# Redesigning a minibinder against a Chitinophaga methyltransferase

## The starting design and how it sits

The target is a class I SAM-dependent methyltransferase from Chitinophaga, an enzyme type that transfers methyl groups from S-adenosylmethionine; the chain used here may be one domain of it. Structures and binding outcomes alike are computed, not measured, so whether any design really binds is unknown.

Target sequence: MTAEEALRLIRLPHPASTEPQTWADLGAGQGLFSQALLRQLPANSQVYAVDRDTTPPKSPGIVPQIMNFVTEEWPFPPLNGILMANSLHFVQDQHAFLRRAAKHLLPGGILLFVEYDTDTPNPWVPFPLSFSTLQALLRDLGLHPLQKIHTMPSKFGRAQLYSAWHEYARQ

Starting binder, 80 residues: QEEFRDYEDFRRFLRKHFGGNAPRLMEMMDYLAKNSSSLTPEEIELMREFMFDWLVMNGNADPEEVLYFVDEFFDFFFGR

This is the structural model for those sequences.
């Protein structure tokens, strides 16, 4: 996936805020989506690039964070958004995780996801979330609606990626 | 280009070259070693796609290197 494809996949339909944003990219890997996210944020925004195993290259606005985001206390300030690109499907108790994660969002904060549109598990995608499954999960948490942004075929066309977002409102 | 004589050579290579990602790759090796004869061609191709995507998004290598490695990884279990 190219940087331009990643940006297109996660480009939010919102007008850009003028206020600096603080986001966490949970499962950032080498930072492809962290960089794509930062490109759409206002100047002086920050992205915590969180990964248990991999550190992205150092760059302005990217704050590498080596940790297990499922099991460890989060050291971040309150967040304007949380990105999970191909990382939520590794979390077994997704309901409990998302409930806890949402408490770190400021009012109007965003949950942003990239996942495979399938419910068939395999060793690489142990806890898959089709769009309808993720939508139902968020509805059960009171985090609805989930809105699809884009879809993209996998490299060899045997699977579909989707991106989707939710704006956290004060309840 | 690495040629893997046996399972332990492959595991040593993974530990040496993939760092913190090696445990995940070794889990996949263990799964394939246990289940290769029961997988359908369709299941194998989906696993190749997911592994490719995972390594591109979370790994340290460019897509051409990833494609080569995925081919070698699956050739180890399924032959030529």
């Amino acid at each position: 996936m190219t940087a331009e494809e990643a940006l297109r996949l996660i480009r939010l339909p919102h007008p850009a805020s003028t206020e600096p944003q603080t986001w966490a990219d949970l499962g950032a890997g080498q930072g492809l989506f962290s960089q794509a996210l930062l490109r759409q944020l206002p100047a002086n925004s920050q992205v915590y690039a969180v990964d248990r195993d991999t550190t992205p290259p150092k760059s302005p606005g990217i704050v590498p964070q080596i940790m297990n985001f499922v099991t460890e206390e989060w050291p971040f300030p309150p967040l304007n958004g949380i990105l999970m690109a191909n990382s939520l499907h590794f979390v077994q108790d997704q309901h409990a995780f998302l409930r806890r994660a949402a408490k770190h969002l400021l009012p109007g904060g965003i949950l942003l996801f990239v996942e495979y549109d399938t419910d068939t598990p395999n060793p690489w995608v142990p806890f898959p979330l089709s769009f309808s499954t993720l939508q139902a999960l968020l509805r059960d948490l009171g985090l609805h609606p989930l809105q699809k942004i884009h879809t993209m075929p996998s490299k060899f066309g045997r699977a579909q990626l989707y991106s989707a977002w939710h704006e956290y409102a004060r309840q | 280009q690495e040629e893997f004589r046996d399972y332990e050579d492959f595991r040593r290579f993974l530990r040496k070259h993939f760092g913190g990602n090696a445990p995940r790759l070794m889990e996949m090796m263990d799964y394939l070693a246990k289940n290769s004869s029961s997988l359908t061609p369709e299941e194998i191709e989906l696993m190749r796609e997911f592994m490719f995507d995972w390594l591109v998004m979370n790994g340290n290598a460019d897509p051409e290197e990833v494609l080569y490695f995925v081919d070698e990884f699956f050739d180890f279990f399924f032959g030529r």

The modelled binder meets the target mainly through helices 2 and 3, with a smaller contribution from helix 4. At the centre of helix 3, binder F50 sits among target Y116, N122, W124, V125 and A159, while binder W54 lies against target F90 and W124. Binder E49 hydrogen-bonds to target S154 and to the backbone of F156, G157 and R158. On helix 2, binder R24, L25 and M28 all touch target W124. On helix 4, binder L67 rests on target F156.

Each mutant below is built from the best design so far and compared with it.

## F to K at position 50, V to F at position 56

This mutant, with both mutations on helix 3, is predicted to be damaging, and the starting design remains the best so far. F50 fills an aromatic-rich patch around target Y116 and W124, whereas V56 only grazes target M1. The model finds no reliable placement for the mutant. A charged lysine probably suits that greasy patch poorly, though the two mutations are not separated.

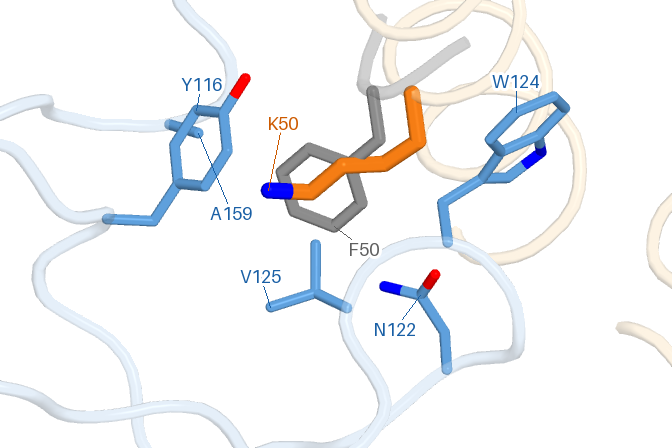
Close-up of F50K laid onto the earlier design's pose, with the old side chain in gray, the new one in orange and target residues Y116, N122, W124, V125 and A159 in blue. The close-ups each come from a single predicted structure, whose polar contacts are dashed; the text goes by what most predictions agree on, which may be fewer bonds.

## E to Q at position 45, N to L at position 58

The pair ranks worse in the predictions and is not kept. E45 lies against target R158, and N58 sits by target G29 in a loop. Neither new side chain can be placed with confidence. Glutamine removes a negative charge beside an arginine, which may contribute; the share belonging to N58L is unknown.

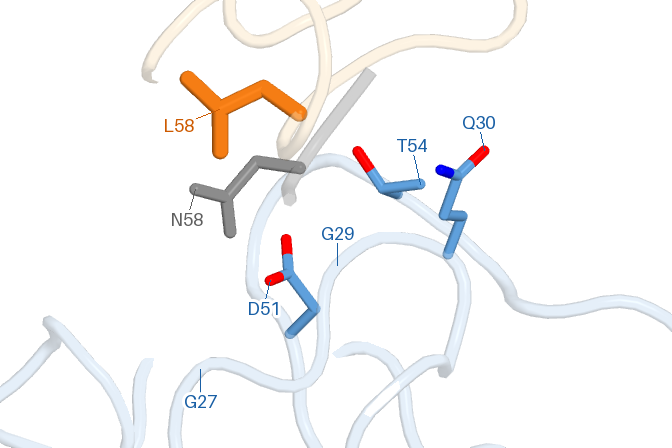
Close-up of N58L laid onto the earlier design's pose, near target residues G27, G29, Q30, D51 and T54.

## E to D at position 49, L to E at position 67

Together these mutations are predicted to be advantageous, and both are carried forward. D49, one carbon shorter than glutamate, keeps its hydrogen bond to target S154 and bonds to the backbone of K155, F156 and R158. On helix 4, L67 had rested on target F156; E67 instead forms a salt bridge with target K155. The opposite charges offer a plausible reason for the gain, but the pair does not show which mutation matters more.

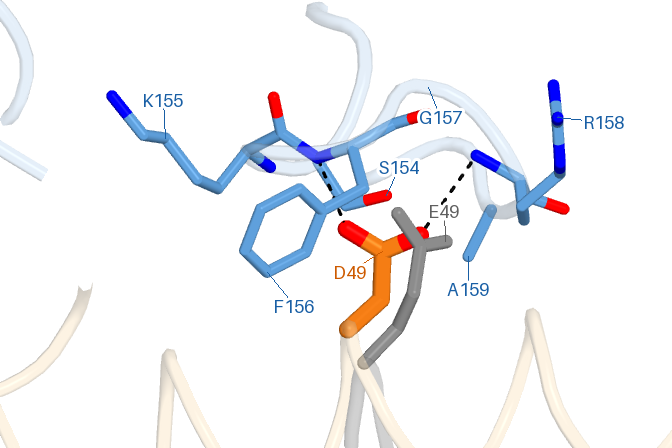
Close-up of E49D, with target residues S154, K155, F156, G157, R158 and A159.

## R to Y at position 24, E to H at position 67

This mutant ranks far worse by prediction, and the best design so far stands. In that design R24, on helix 2, has a salt bridge with target D53 despite the like charge of target R52 nearby, and E67 pairs with target K155. No dependable pose emerges for the mutant. Tyrosine cannot replace the first salt bridge, nor histidine the second, so lost charge pairing is a likely factor.

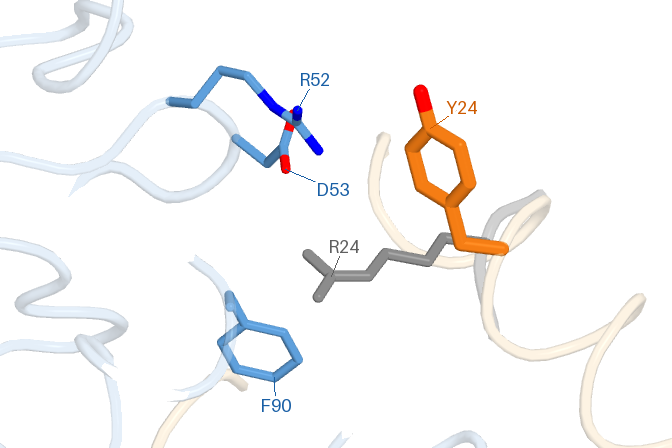
Close-up of R24Y laid onto the earlier design's pose, with target residues R52, D53 and F90.

## N to A at position 21, M to E at position 57

A predicted loss follows from this pair, which is dropped. N21, on helix 2, touches target D53 and hydrogen-bonds to target T54. M57, on helix 3, packs against target F33, A85 and N86, and its backbone bonds with that of target Q30. The mutant's placement is uncertain. Alanine lacks the polar group of asparagine, and glutamate brings charge towards a largely nonpolar spot; either could hurt.

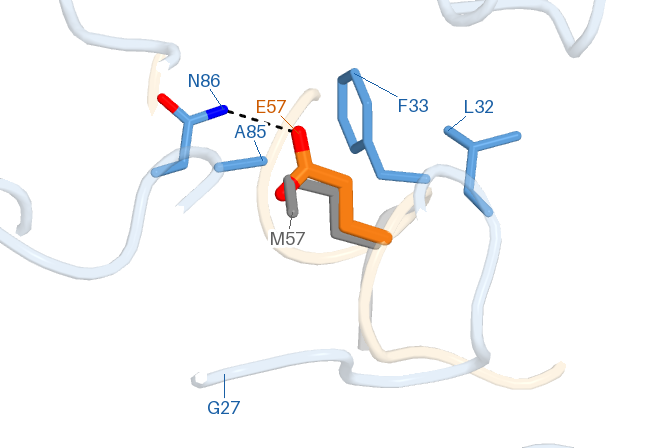
Close-up of M57E, with target residues G27, L32, F33, A85 and N86.

## R to D at position 24, V to W at position 56

The predictions rank this mutant far worse, leaving the best design so far unchanged. R24 again loses its salt bridge with target D53, this time to a side chain of the same charge as D53. V56 makes only marginal contact with target M1, and a bulky tryptophan there finds no trustworthy position. Repulsion between two aspartates is a reasonable suspicion, but the effect of V56W is not isolated.

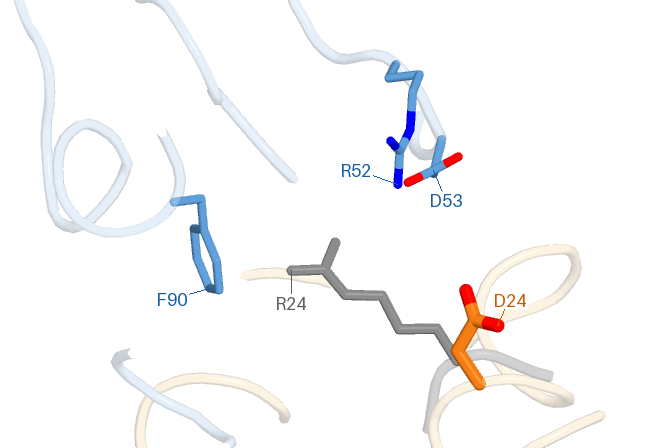
Close-up of R24D laid onto the earlier design's pose, with target residues R52, D53 and F90.

## E to G at position 67

This single mutation is predicted to be harmful and is not adopted. E67 packs along target K155 and forms a salt bridge with it. Glycine has no side chain to do either, and the model loses confidence in the pose. Because nothing else changes, the predicted loss can be assigned to position 67.

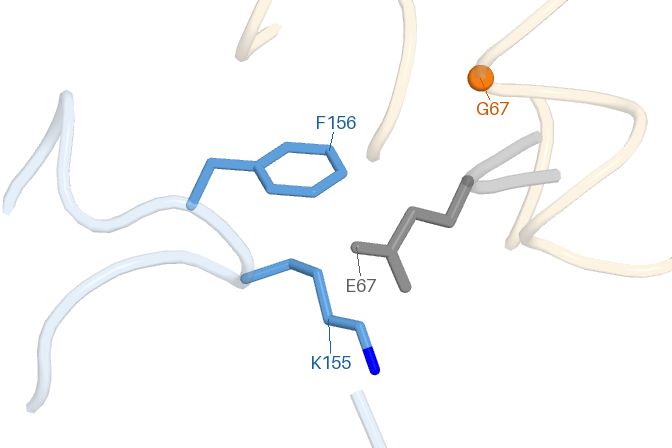
Close-up of E67G, with target residues K155 and F156.

## D to N at position 71

Changing this helix 4 residue ranks far better in the predictions, and N71 is carried forward. D71 hardly reaches target F156, while N71 packs against it. Elsewhere, D49 gives up its hydrogen bond to target S154 but gains bonds to the backbone of G157 and A159. Removing a negative charge beside an aromatic ring may help, although the contact changes seem modest for so large a gain.

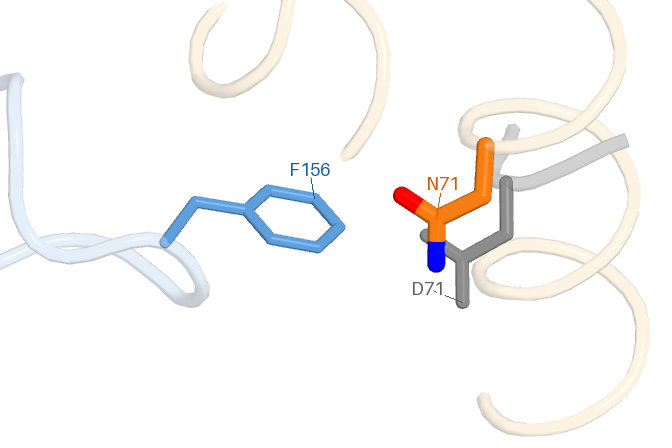
Close-up of D71N, with target residue F156.

## F to E at position 52, W to V at position 54

This helix 3 pair is predicted to be strongly damaging, and the best design so far is retained. F52 packs on target K155 and F156, and W54 on target F90 and W124. With both aromatic rings gone, the model offers no convincing pose. Losing that much aromatic surface is the likeliest cause, with the two contributions unresolved.

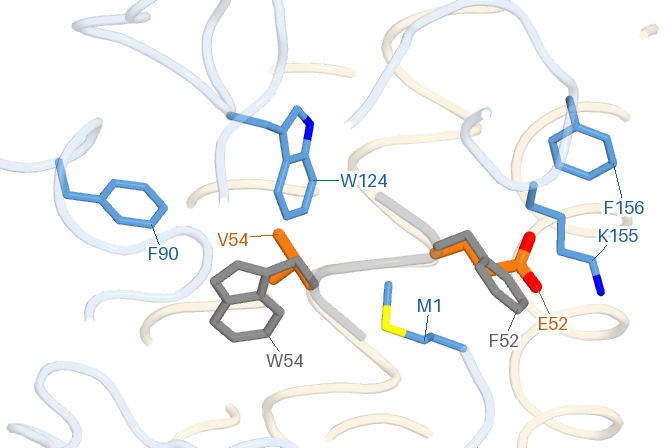
Close-up of F52E and W54V, with target residues M1, F90, W124, K155 and F156.

## L to V at position 25

Valine here is predicted to be tolerated: the mutant ranks about level with the best design so far, which is kept. L25, on helix 2, packs on target W124, but the shorter V25 holds no lasting contact. Evidently this one contact counts for little in the prediction.

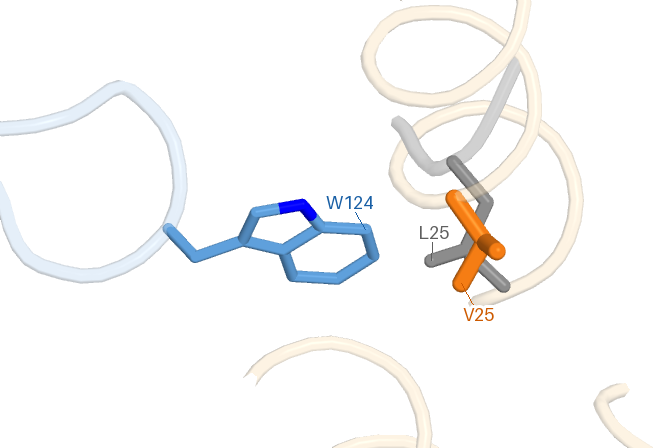
Close-up of L25V, with target residue W124.

## F to Y at position 50, E to L at position 67

The double mutant ranks far worse by prediction and is set aside. Y50 keeps every target contact of F50, so the contact list alone does not condemn it. L67 still touches target F156 but loses the salt bridge with target K155. Binder E45 gains a salt bridge with target R158, without rescuing the result. The missing charge pair at position 67 probably contributes; a polar hydroxyl at position 50 may too.

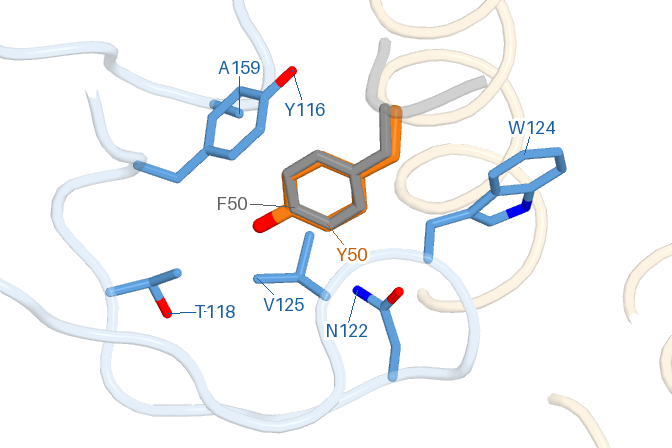
Close-up of F50Y, with target residues Y116, T118, N122, W124, V125 and A159.

## E to Q at position 43, L to Q at position 46

A predicted gain makes this mutant the best design so far, with both mutations carried forward. E43, on helix 3, had no steady target contact; at Q43 the binder's backbone hydrogen-bonds to target N122. Q46 keeps the packing of L46 on target R158 but gives up A159. Polar glutamine may suit the surroundings of R158 better than leucine, yet the contacts do not settle which mutation helps.

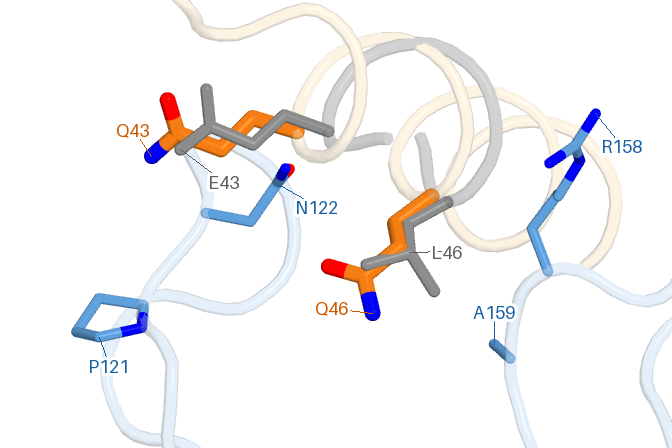
Close-up of L46Q and E43Q, with target residues P121, N122, R158 and A159.

## D to V at position 49

This mutation alone is predicted to be severely damaging, so D49 stays. D49 hydrogen-bonds to the backbone of target residues K155 through A159 and packs on several of them. Valine's nonpolar side chain cannot form those bonds, which plausibly explains both the large loss and the lack of a confident placement.

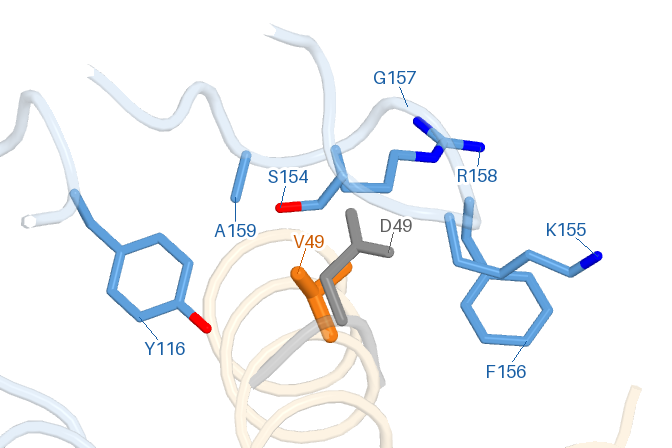
Close-up of D49V laid onto the earlier design's pose, with target residues Y116, S154, K155, F156, G157, R158 and A159.

## N to H at position 35, L to M at position 55

The mutant ranks worse in the predictions and is not kept. Neither N35, on helix 2, nor L55, on helix 3, has a steady target contact, and their replacements make none. The interface therefore gives no explanation for the loss.

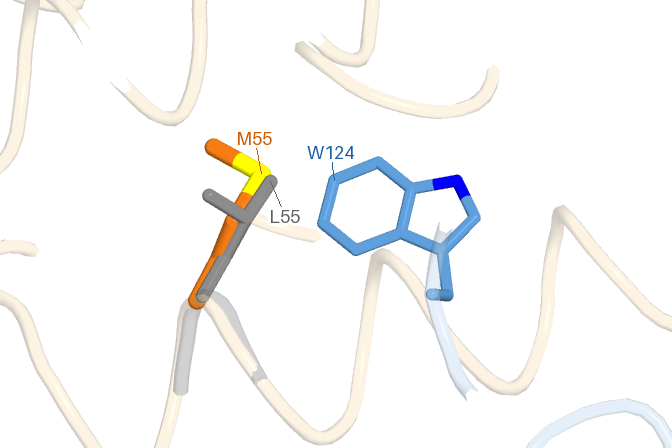
Close-up of L55M, with target residue W124.

## R to K at position 48, V to T at position 56

This helix 3 pair is predicted to be harmful and is rejected. K48 keeps the contact of R48 with target F156, and T56 even gains a hydrogen bond to the backbone of target M1. Binder M47, however, loses target W124. These mixed changes do not clearly account for the result.

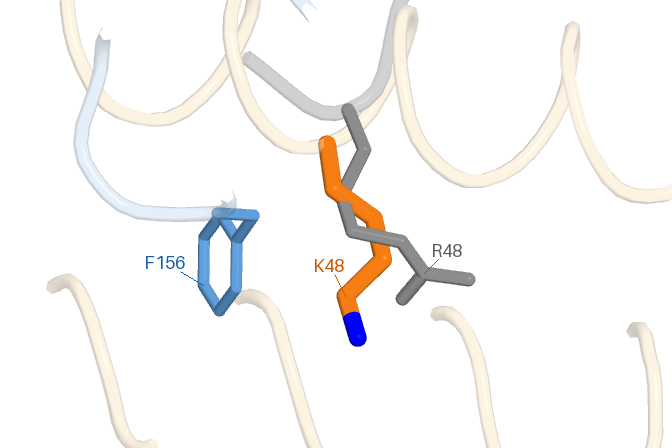
Close-up of R48K, with target residue F156.

## F to V at position 50, V to T at position 56

Here too the mutant ranks worse by prediction, and the best design so far is unchanged. V50 still meets target Y116, W124 and V125 but no longer N122 or A159. T56 again bonds to the backbone of target M1, while binder L25 loses W124 and M28 loses P123. Valine's smaller, non-aromatic side chain probably fills the patch less well.

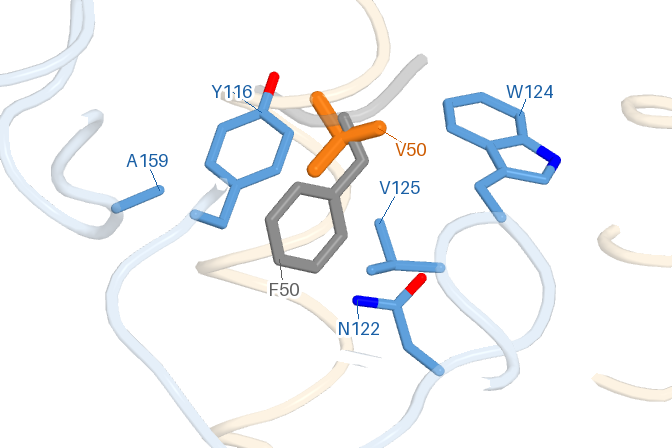
Close-up of F50V, with target residues Y116, N122, W124, V125 and A159.

## D to P at position 62

Proline in this loop is predicted to be neutral, ranking about the same, and is not carried forward. Neither D62 nor P62 has a steady target contact. D49 loses its contacts with target A159, while Q46 gains a hydrogen bond to the backbone of target R158; the net predicted effect is negligible.

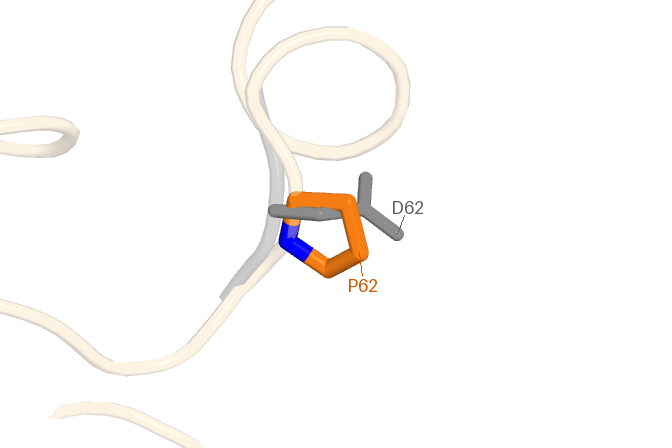
Close-up of D62P, with no target residue close enough to be drawn.

## The overall best design

The overall best design carries E43Q, L46Q, E49D, L67E and D71N, and is predicted to rank far better than the starting design.

Best binder: QEEFRDYEDFRRFLRKHFGGNAPRLMEMMDYLAKNSSSLTPEQIEQMRDFMFDWLVMNGNADPEEVEYFVNEFFDFFFGR

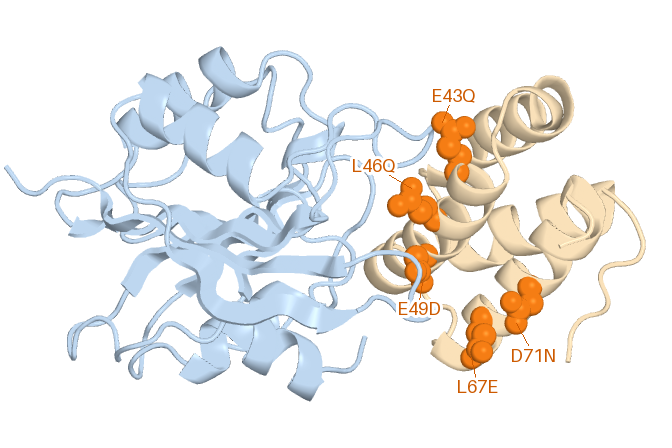
The whole complex, with the target in pale blue, the binder in pale orange and the side chains that differ from the start as orange spheres.

## What this target wants from a binder

The predictions favor a helix 3 that presents aromatic residues to the target's greasy patches. Position 50 favors phenylalanine: lysine, tyrosine and valine all accompany losses, though always alongside a second mutation. F52 and W54 also look worth keeping, on the evidence of one joint replacement.

Position 49 needs a side chain that can hydrogen-bond to the target backbone from K155 to A159. Aspartate serves in the best design, and valine alone is strongly damaging by prediction.

Charge should match its surroundings. At position 67, glutamate pairs with target K155; glycine alone is harmful, and histidine and leucine appear in losing pairs. At position 24, arginine faces target D53, and both tyrosine and aspartate accompany large predicted losses. Asparagine at position 71 is favored over aspartate beside target F156.

Glutamines at positions 43 and 46 are favored as a pair. Position 25 tolerates valine and position 62 tolerates proline, so neither appears critical. Position 56 offers little: phenylalanine, tryptophan and threonine there all come with losses, but never alone. What to avoid, then, is charge in the patch around F50, loss of the charge partners for K155 and D53, and a nonpolar residue at position 49. Contacts are only a partial guide, since some predicted losses arise where the interface barely changes.